Researcher: The target is an XRE family transcriptional regulator from Actinomycetes.

Target sequence: MSDLGTTLRTWRDRMSPAAAGLPSRRARRAAGLRREELAELAGVSVDYVVRLEQGRATTPSVQVASALARALHLSDEERDHLYRLAGLAPPGAEQISRHIQPGMQRVLLRLGDTATAVFAADWQMLWWNRGWAALLGDPSATPHALRNFARDTFPAETLGQGPQLAHWPVTAFDGGASDAAVVSDLRRASGRYPRDRQLAALIRSLRTTNKRFADLWAAGEVSPHREGRKVVEHPAVGPVTVDCDVLIDADTDLKIVAMTAAPDTEDESKFRLALLSGVHAPARKTSAH

Starting binder: MRLRPLKAWVFLFYIDEGYWIVLLLQRFETDDGKIVYKLNVERITTSEYEGRRVREELKRKYS

Predicted starting complex, target first:
Amino acid sequence: MSDLGTTLRTWRDRMSPAAAGLPSRRARRAAGLRREELAELAGVSVDYVVRLEQGRATTPSVQVASALARALHLSDEERDHLYRLAGLAPPGAEQISRHIQPGMQRVLLRLGDTATAVFAADWQMLWWNRGWAALLGDPSATPHALRNFARDTFPAETLGQGPQLAHWPVTAFDGGASDAAVVSDLRRASGRYPRDRQLAALIRSLRTTNKRFADLWAAGEVSPHREGRKVVEHPAVGPVTVDCDVLIDADTDLKIVAMTAAPDTEDESKFRLALLSGVHAPARKTSAH
Amino acid sequence: MRLRPLKAWVFLFYIDEGYWIVLLLQRFETDDGKIVYKLNVERITTSEYEGRRVREELKRKYS
């Protein structure tokens, strides 16, 4: 069995240690990673790499194949080829996970009443806590299809729509960095889930109904997620300044968004008041104004 | 009080600002039958490779 093993060896031999981020202080042949170096980068044993190259192991898991593709800096076509040689469906057939594992749910409970929500890779909301509902309004009052953080960041302005997930005004103080980060994240997701129809439809919708999204998408800039300071104009307690943090699960691209007021500040007191009073019925107030 | 291990979960998160965090959540049973959870941060690193390696090592250890 040599097709998978031969191909892996070929890819390993073409790869420079410098391109892989490894020191190249030792004397070496003109190019190539050692099996030990590939194993380290891919998070597998050296013995397993040897068995793969020798054809004595032929069915790596999807996780191992993904790690090998990343360690070898494979193009999309090469990665698809690796998956087929391993008897796996190519990554372009991946679907966005919408499942929150029970263990993850327990981690979320340990965050207490910190305003927290979980979103899928396409920013569709999957879960929220009391803190989120108290700070931003109860998402159950928003139609399911509109419970999307990206749609909220880039409302359908050509349709006269404002944000639907945040029930009252939210202002970011980062010069547009958080907006750019959302666009960059969606571009990355479109590369990982190229056949996901809901994601494609979301991006099409955002491009056609929001000029700022369209401009940022066309510019093609890459921007990492950044901590973002925001002010929420809360109807009961007034302005609440929060920091917005995004944690992304590496395996599923599930996003945990947490918004926190600085400890021992007036903002924390306002948030606690909103939480204790149960103020989260914003539809009645928005209709009156 | 002695804790009997029941199950563990290992998570790898990417955080804004370029950090990777490995979390370990363990579920235990106490001598009197109560359920207790422990959550530990096992690694914080700027290296995706290191984060993935540690997550897999811990998954194997606590399988």
């Amino acid at each position: 069995m040599s097709d998978l093993g031969t191909t892996l060896r070929t890819w390993r031999d073409r790869m420079s240690p410098a391109a892989a981020g490894l020191p190249s202080r030792r004397a070496r042949r003109a190019a190539g990673l050692r099996r030990e170096e590939l194993a380290e980068l891919a998070g597998v044993s050296v013995d397993y790499v040897v068995r793969l190259e020798q054809g004595r192991a032929t069915t790596p898991s999807v996780q191992v194949a993904s790690a090998l593709a990343r360690a070898l800096h494979l193009s999309d076509e090469e990665r698809d080829h690796l998956y087929r040689l391993a008897g796996l469906a190519p990554p372009g057939a991946e679907q966005i996970s919408r499942h929150i594992q029970p263990g993850m749910q327990r981690v979320l409970l340990r965050l207490g009443d910190t305003a927290t929500a979980v979103f899928a890779a396409d920013w569709q909301m999957l879960w929220w806590n009391r803190g989120w509902a108290a700070l931003l309004g109860d998402p159950s009052a928003t139609p399911h299809a509109l419970r999307n953080f990206a749609r909220d960041t880039f409302p359908a302005e050509t349709l006269g729509q404002g944000p639907q997930l945040a029930h009252w005004p939210v202002t970011a103080f980062d010069g547009g960095a958080s907006d750019a980060a959302v666009v960059s994240d969606l571009r990355r997701a479109s590369g990982r889930y190229p056949r996901d129809r809901q994601l494609a439809a979301l991006i099409r919708s955002l491009r056609t109904t929001n000029k700022r999204f369209a401009d940022l998408w066309a510019a093609g800039e890459v921007s990492p997620h950044r901590e973002g300071r925001k002010v929420v104009e809360h109807p009961a307690v007034g302005p609440v300044t929060v920091d917005c943090d995004v944690l992304i699960d590496a395996d599923t691209d599930l996003k945990i968004v947490a918004m926190t007021a600085a400890p021992d500040t007036e903002d924390e007191s306002k948030f606690r008041l909103a939480l204790l009073s149960g103020v989260h019925a914003p539809a009645r107030k928005t209709s009156a104004h | 009080m002695r804790l009997r291990p029941l199950k563990a979960w290992v998570f790898l998160f990417y955080i804004d600002e370029g950090y990777w965090i490995v979390l370990l959540l363990q579920r235990f049973e106490t001598d009197d039958g109560k359920i207790v959870y422990k959550l530990n941060v096992e690694r914080i690193t700027t290296s995706e490779y290191e984060g993935r390696r540690v997550r897999e090592e811990l998954k194997r250890k606590y399988s």

Modeller: All structures and outcomes here are model predictions, so experiments might show something different.

Researcher: Is the p.Leu25Met variant a weaker or stronger partner for the target?

Modeller: Far stronger, the predictions suggest, and it becomes the baseline. The starting binder has no reliable placement, whereas Met25, in the second strand, settles against the target's helical Gly103, Arg106 and Val107. Its long, flexible side chain may fit that surface better than branched leucine does.

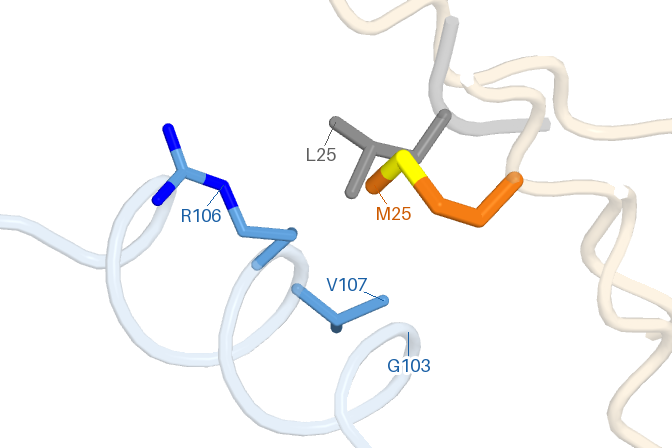
The p.Leu25Met change beside target Gly103, Arg106 and Val107, with the old side chain gray, the new one orange and target residues blue. Throughout, dashed lines are the polar contacts of just the one model drawn; only those that persist from model to model count as bonds in the text.

Researcher: Should p.Asp16Tyr be avoided?

Modeller: Not necessarily; it is predicted to be neutral, so the baseline stays. The binder's loop residue Asp16 rests against target Arg226 and hydrogen-bonds to the Val246 backbone, but lies near the like-charged Asp245. Tyrosine trades all that for contact with Ala181, Val246 and Ile248, while binder Met25 loses Gly103. The gains and losses may cancel.

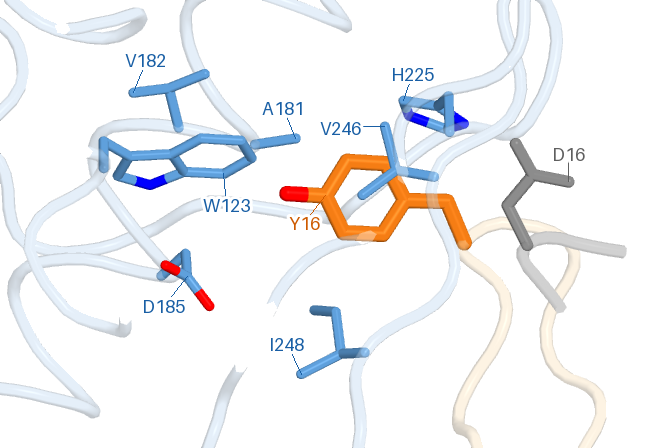
The p.Asp16Tyr change, with target residues including Ala181, Val246 and Ile248.

Researcher: Is p.Asp16Tyr/p.Glu17Lys harmful or helpful?

Modeller: Helpful, according to the model, and both changes enter the baseline. Tyr16 now lies against target His225 and Arg226. Its loop neighbour Glu17 sat near the target's Glu227, whereas Lys17 just grazes His225. Since Tyr16 alone is neutral, the second change seems to make the difference, perhaps by removing that repulsion.

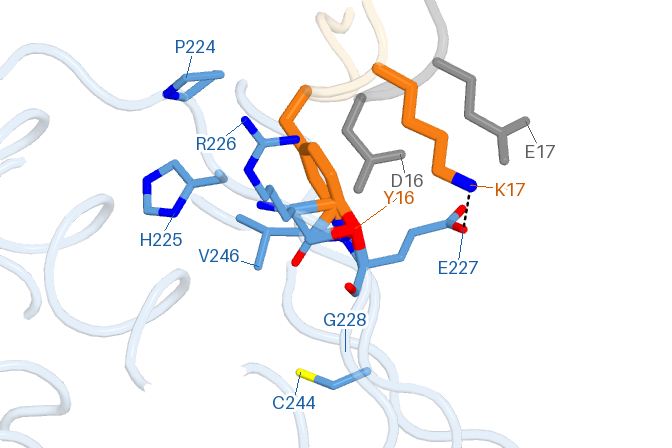
The p.Asp16Tyr/p.Glu17Lys changes near target His225, Arg226 and Glu227.

Researcher: How should p.Arg52Leu be ranked against the baseline?

Modeller: Far below it in predicted binding. Arg52, in the binder's helix, only brushes target Ala250, yet with leucine the binder has no dependable placement. So faint a contact doesn't explain the loss.

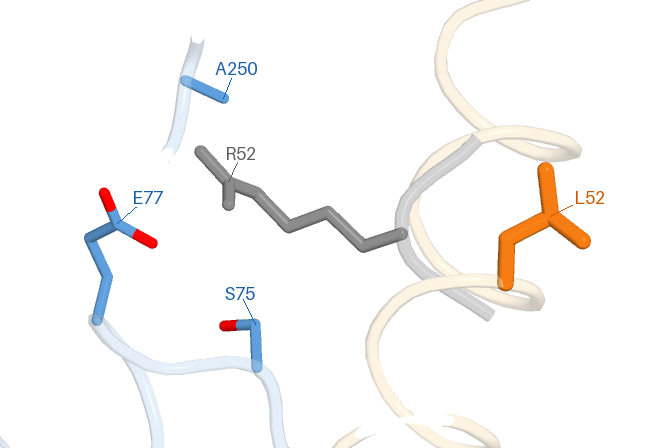
The p.Arg52Leu variant laid onto the earlier pose, near target Ser75, Glu77 and Ala250.

Researcher: What happens to binding when the binder carries p.Trp9Phe/p.Tyr49Arg?

Modeller: It is expected to deteriorate sharply. Trp9, in the first strand, covers target Pro102 and Gly103, while the smaller phenylalanine reaches only Gly103. Helix position 49 has no persistent target contact either way, but binder Tyr37 loses its backbone hydrogen bond to target Arg110. Reduced coverage could matter, though either change may be responsible.

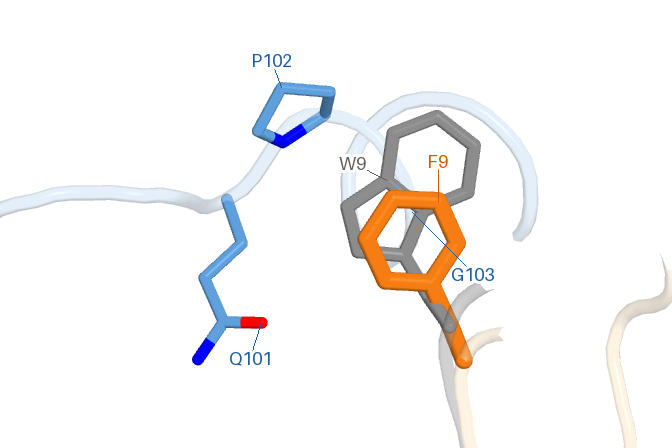
The p.Trp9Phe change beside target Gln101, Pro102 and Gly103.

Researcher: Does p.Phe11Asp make a weaker or stronger partner?

Modeller: A much weaker one, as modelled. Phe11, in the first strand, nestles against target Gly103, Met104 and Val107; with aspartate, no convincing complex emerges. A small charged group is probably a poor match for this nonpolar patch.

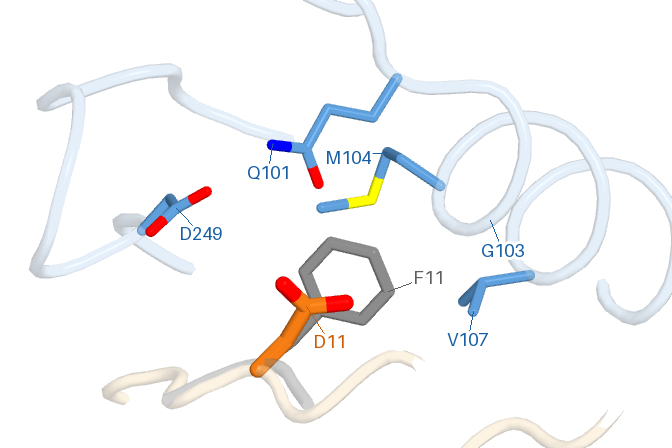
The p.Phe11Asp variant laid onto the earlier pose, near target Gly103, Met104 and Val107.

Researcher: Should p.Trp9Leu/p.Arg52Val be avoided?

Modeller: Yes, predicted binding drops steeply. Trp9's contact with target Pro102 and Gly103 and Arg52's light touch on Ala250 give way to an uncertain placement of the whole binder. Both positions also feature in earlier losses, so I can't blame just one.

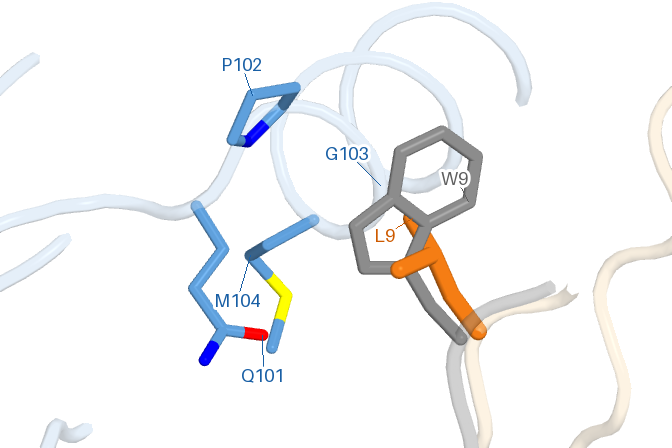
The p.Trp9Leu change, with the variant laid onto the earlier pose near target Pro102 and Gly103.

Researcher: Is p.Leu12Tyr/p.Arg60Lys harmful or helpful?

Modeller: Harmful, by prediction. In the first strand, Tyr12 keeps Leu12's backbone hydrogen bond and side-by-side contact with target Ala250. Neither arginine nor lysine at helix position 60 consistently reaches the target. The contacts leave this drop unexplained.

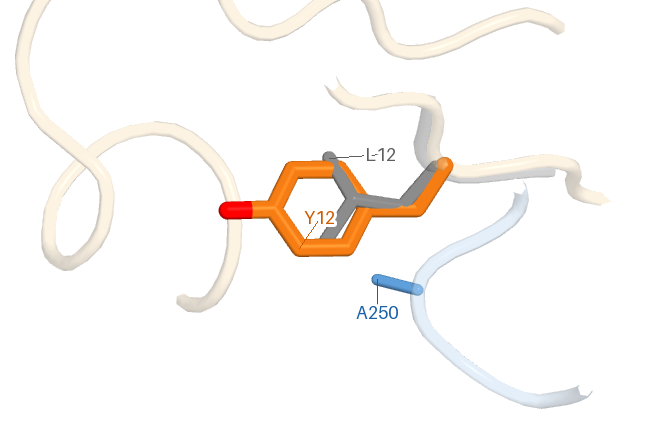
The p.Leu12Tyr change beside target Ala250, with the old binder laid onto the new pose.

Researcher: Where does p.Ile15Thr rank against the baseline?

Modeller: Above it in predicted binding, so it is carried forward. Ile15, in the first strand, presses against target Leu247, whereas threonine only skims Val246 and Leu247. Meanwhile binder Tyr14 gains a hydrogen bond to Arg188 and close contact with Arg188 and Ile248. The smaller side chain may let its neighbour seat better.

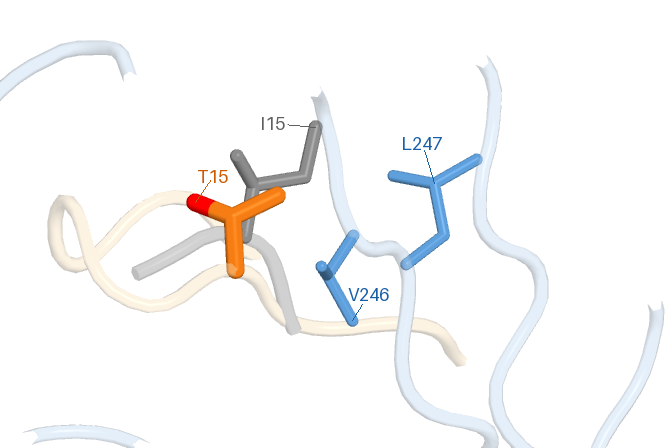
The p.Ile15Thr change beside target Val246 and Leu247, with the old binder laid onto the new pose.

Researcher: What happens to binding with p.Lys59Leu?

Modeller: It is predicted to stay level, and the baseline is unchanged. Lys59, in the helix, has only marginal contact with target Asp251, and leucine has no lasting contact at all. That charge pairing presumably contributes little.

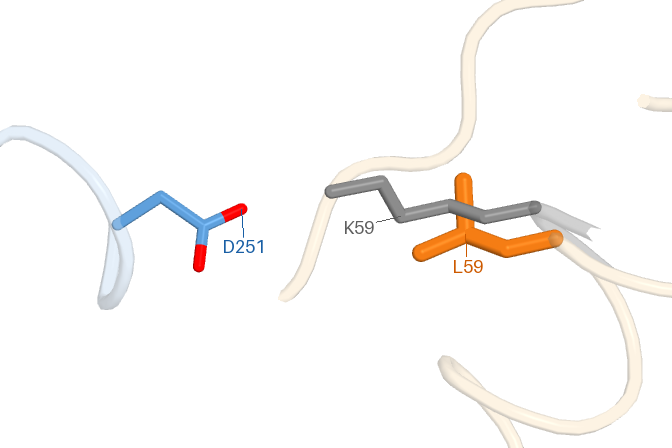
The p.Lys59Leu change near target Asp251.

Researcher: Is the p.Tyr14Glu variant a weaker or stronger partner?

Modeller: Neither, the model suggests, so Tyr14 stays. This first-strand tyrosine hydrogen-bonds to target Arg188 and lies against Arg188, Ile248 and Ala250. Glutamate gives up that packing but forms a salt bridge with Arg188 and keeps the backbone bond to Ile248. Binder Tyr16 also gains hydrogen bonds to the backbones of Ala181, His225 and Val246. These polar gains may offset the lost ring.

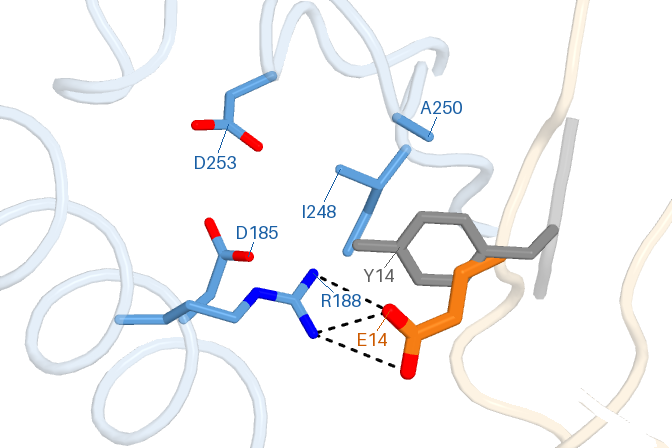
The p.Tyr14Glu change near target Arg188, Ile248 and Ala250.

Researcher: Should p.Leu39Glu be avoided?

Modeller: Not necessarily; its computed effect is neutral, and it isn't adopted. Like Leu39, glutamate in the third strand lies along target Arg110, and it adds a salt bridge. However, binder Tyr14 loses its packing against Arg188, and an exposed salt bridge may barely repay the cost of shedding water.

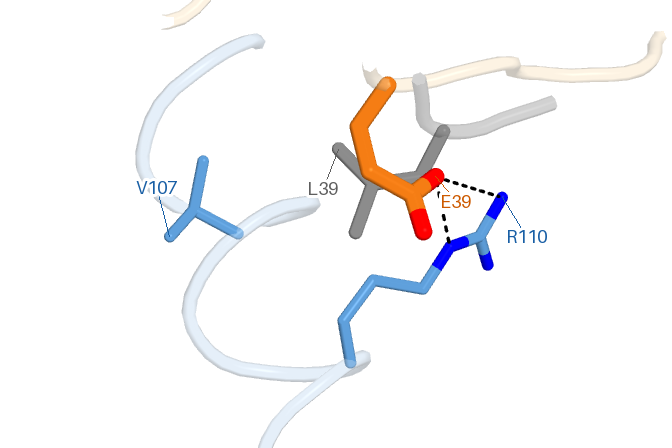
The p.Leu39Glu change near target Val107 and Arg110.

Researcher: Is p.Tyr14Phe/p.Tyr37Ile harmful or helpful?

Modeller: Very harmful, the predictions say. Phe14 keeps target Ile248 but loses Arg188 and Ala250. In the third strand, Tyr37 lay against Arg106 and made a backbone hydrogen bond to Arg110; isoleucine simply rests on Arg110. Binder Trp9 shifts from Pro102 to Arg106, and binder Arg27 comes near that like-charged arginine. Both target patches are disturbed, so either change could be the cause.

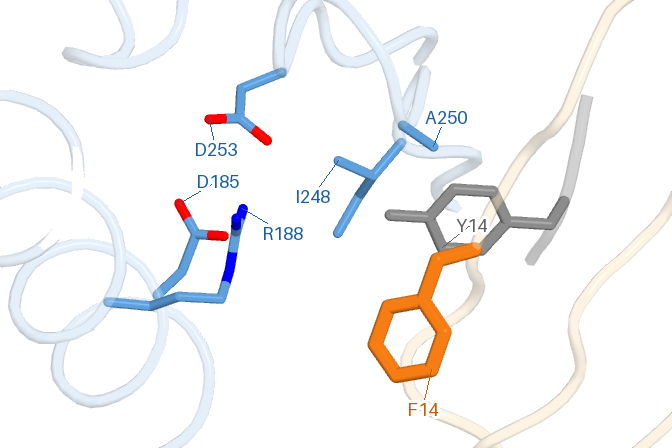
The p.Tyr14Phe change near target Arg188, Ile248 and Ala250.

Researcher: How does p.Phe13Arg/p.Tyr14Ile rank against the baseline?

Modeller: Far below it in modelled binding, with no trustworthy placement. Phe13, in the first strand, sat among target Met104, Leu247, Ile248, Asp249 and Ile256, a largely nonpolar site that probably disfavors arginine. Isoleucine also cannot reproduce Tyr14's hydrogen bond to Arg188, so the effects can't be separated.

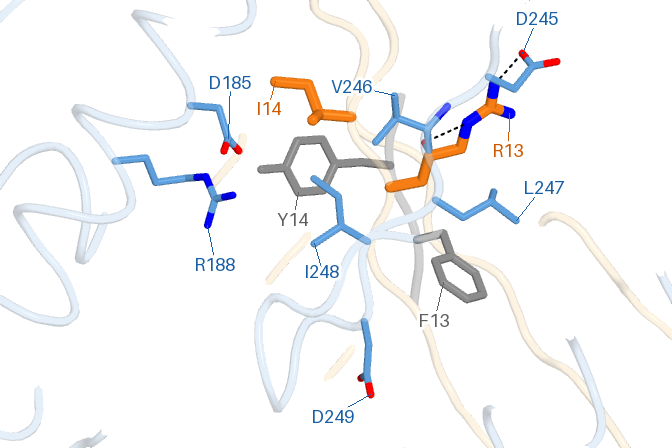
The p.Phe13Arg/p.Tyr14Ile changes near target Arg188, Leu247, Ile248 and Asp249.

Researcher: What happens to binding with p.Tyr14Trp/p.Tyr16Val?

Modeller: It is expected to hold level, so the baseline stands. Trp14 loses the hydrogen bond to target Arg188 but still covers Arg188, Ile248 and Ala250 and keeps the backbone bond. Val16 gives up Tyr16's contacts with Ala181, Val246 and Ile248, merely brushing Pro224 and His225. A broad ring at 14 may suffice, and the loop seems tolerant.

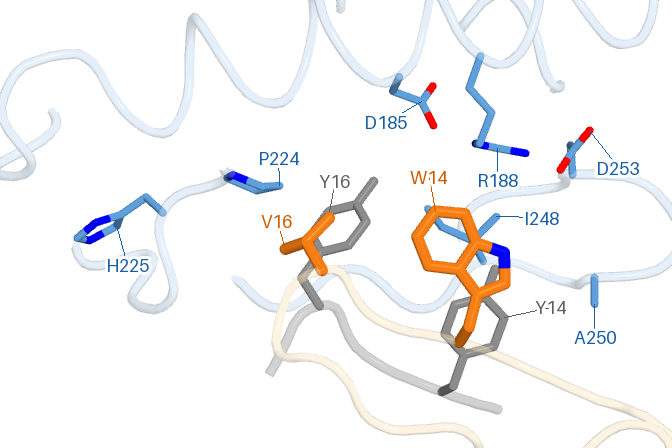
The p.Tyr14Trp/p.Tyr16Val changes near target Arg188, Pro224, His225 and Ile248.

Researcher: Which design is best overall?

Modeller: The one carrying p.Ile15Thr/p.Asp16Tyr/p.Glu17Lys/p.Leu25Met. Its predicted binding is far better than the start's, and its interface is modelled with confidence.

Final binder: MRLRPLKAWVFLFYTYKGYWIVLLMQRFETDDGKIVYKLNVERITTSEYEGRRVREELKRKYS

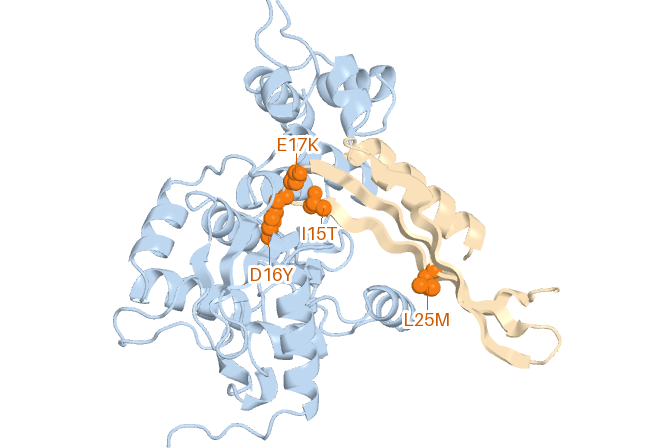
The whole final complex, with the target pale blue, the binder pale orange and side chains that differ from the start as orange spheres.

Researcher: What does this target want from a binder?

Modeller: The predictions favor large, mostly nonpolar side chains against the target helix running from Pro102 to Arg110: binder Trp9, Phe11 and Met25, supported by Leu23 and Tyr37. Position 39 accepts leucine or glutamate beside Arg110.

They also favor backbone hydrogen bonds from binder positions 12 and 14 to target Ala250 and Ile248, with Phe13 filling the neighbouring nonpolar site. Position 14 does best with a side chain that engages Arg188, whether tyrosine, glutamate or tryptophan. Threonine is preferred to isoleucine at 15, and lysine to glutamate at 17, near target Glu227. In the final model, binder Arg55 adds a salt bridge to target Asp251.

The predictions argue against aspartate at 11 and leucine at 52. On the weaker evidence of paired changes, they also discourage shrinking Trp9, charging position 13 or replacing Leu12 or Tyr37. An extra salt bridge is no guarantee of better predicted binding.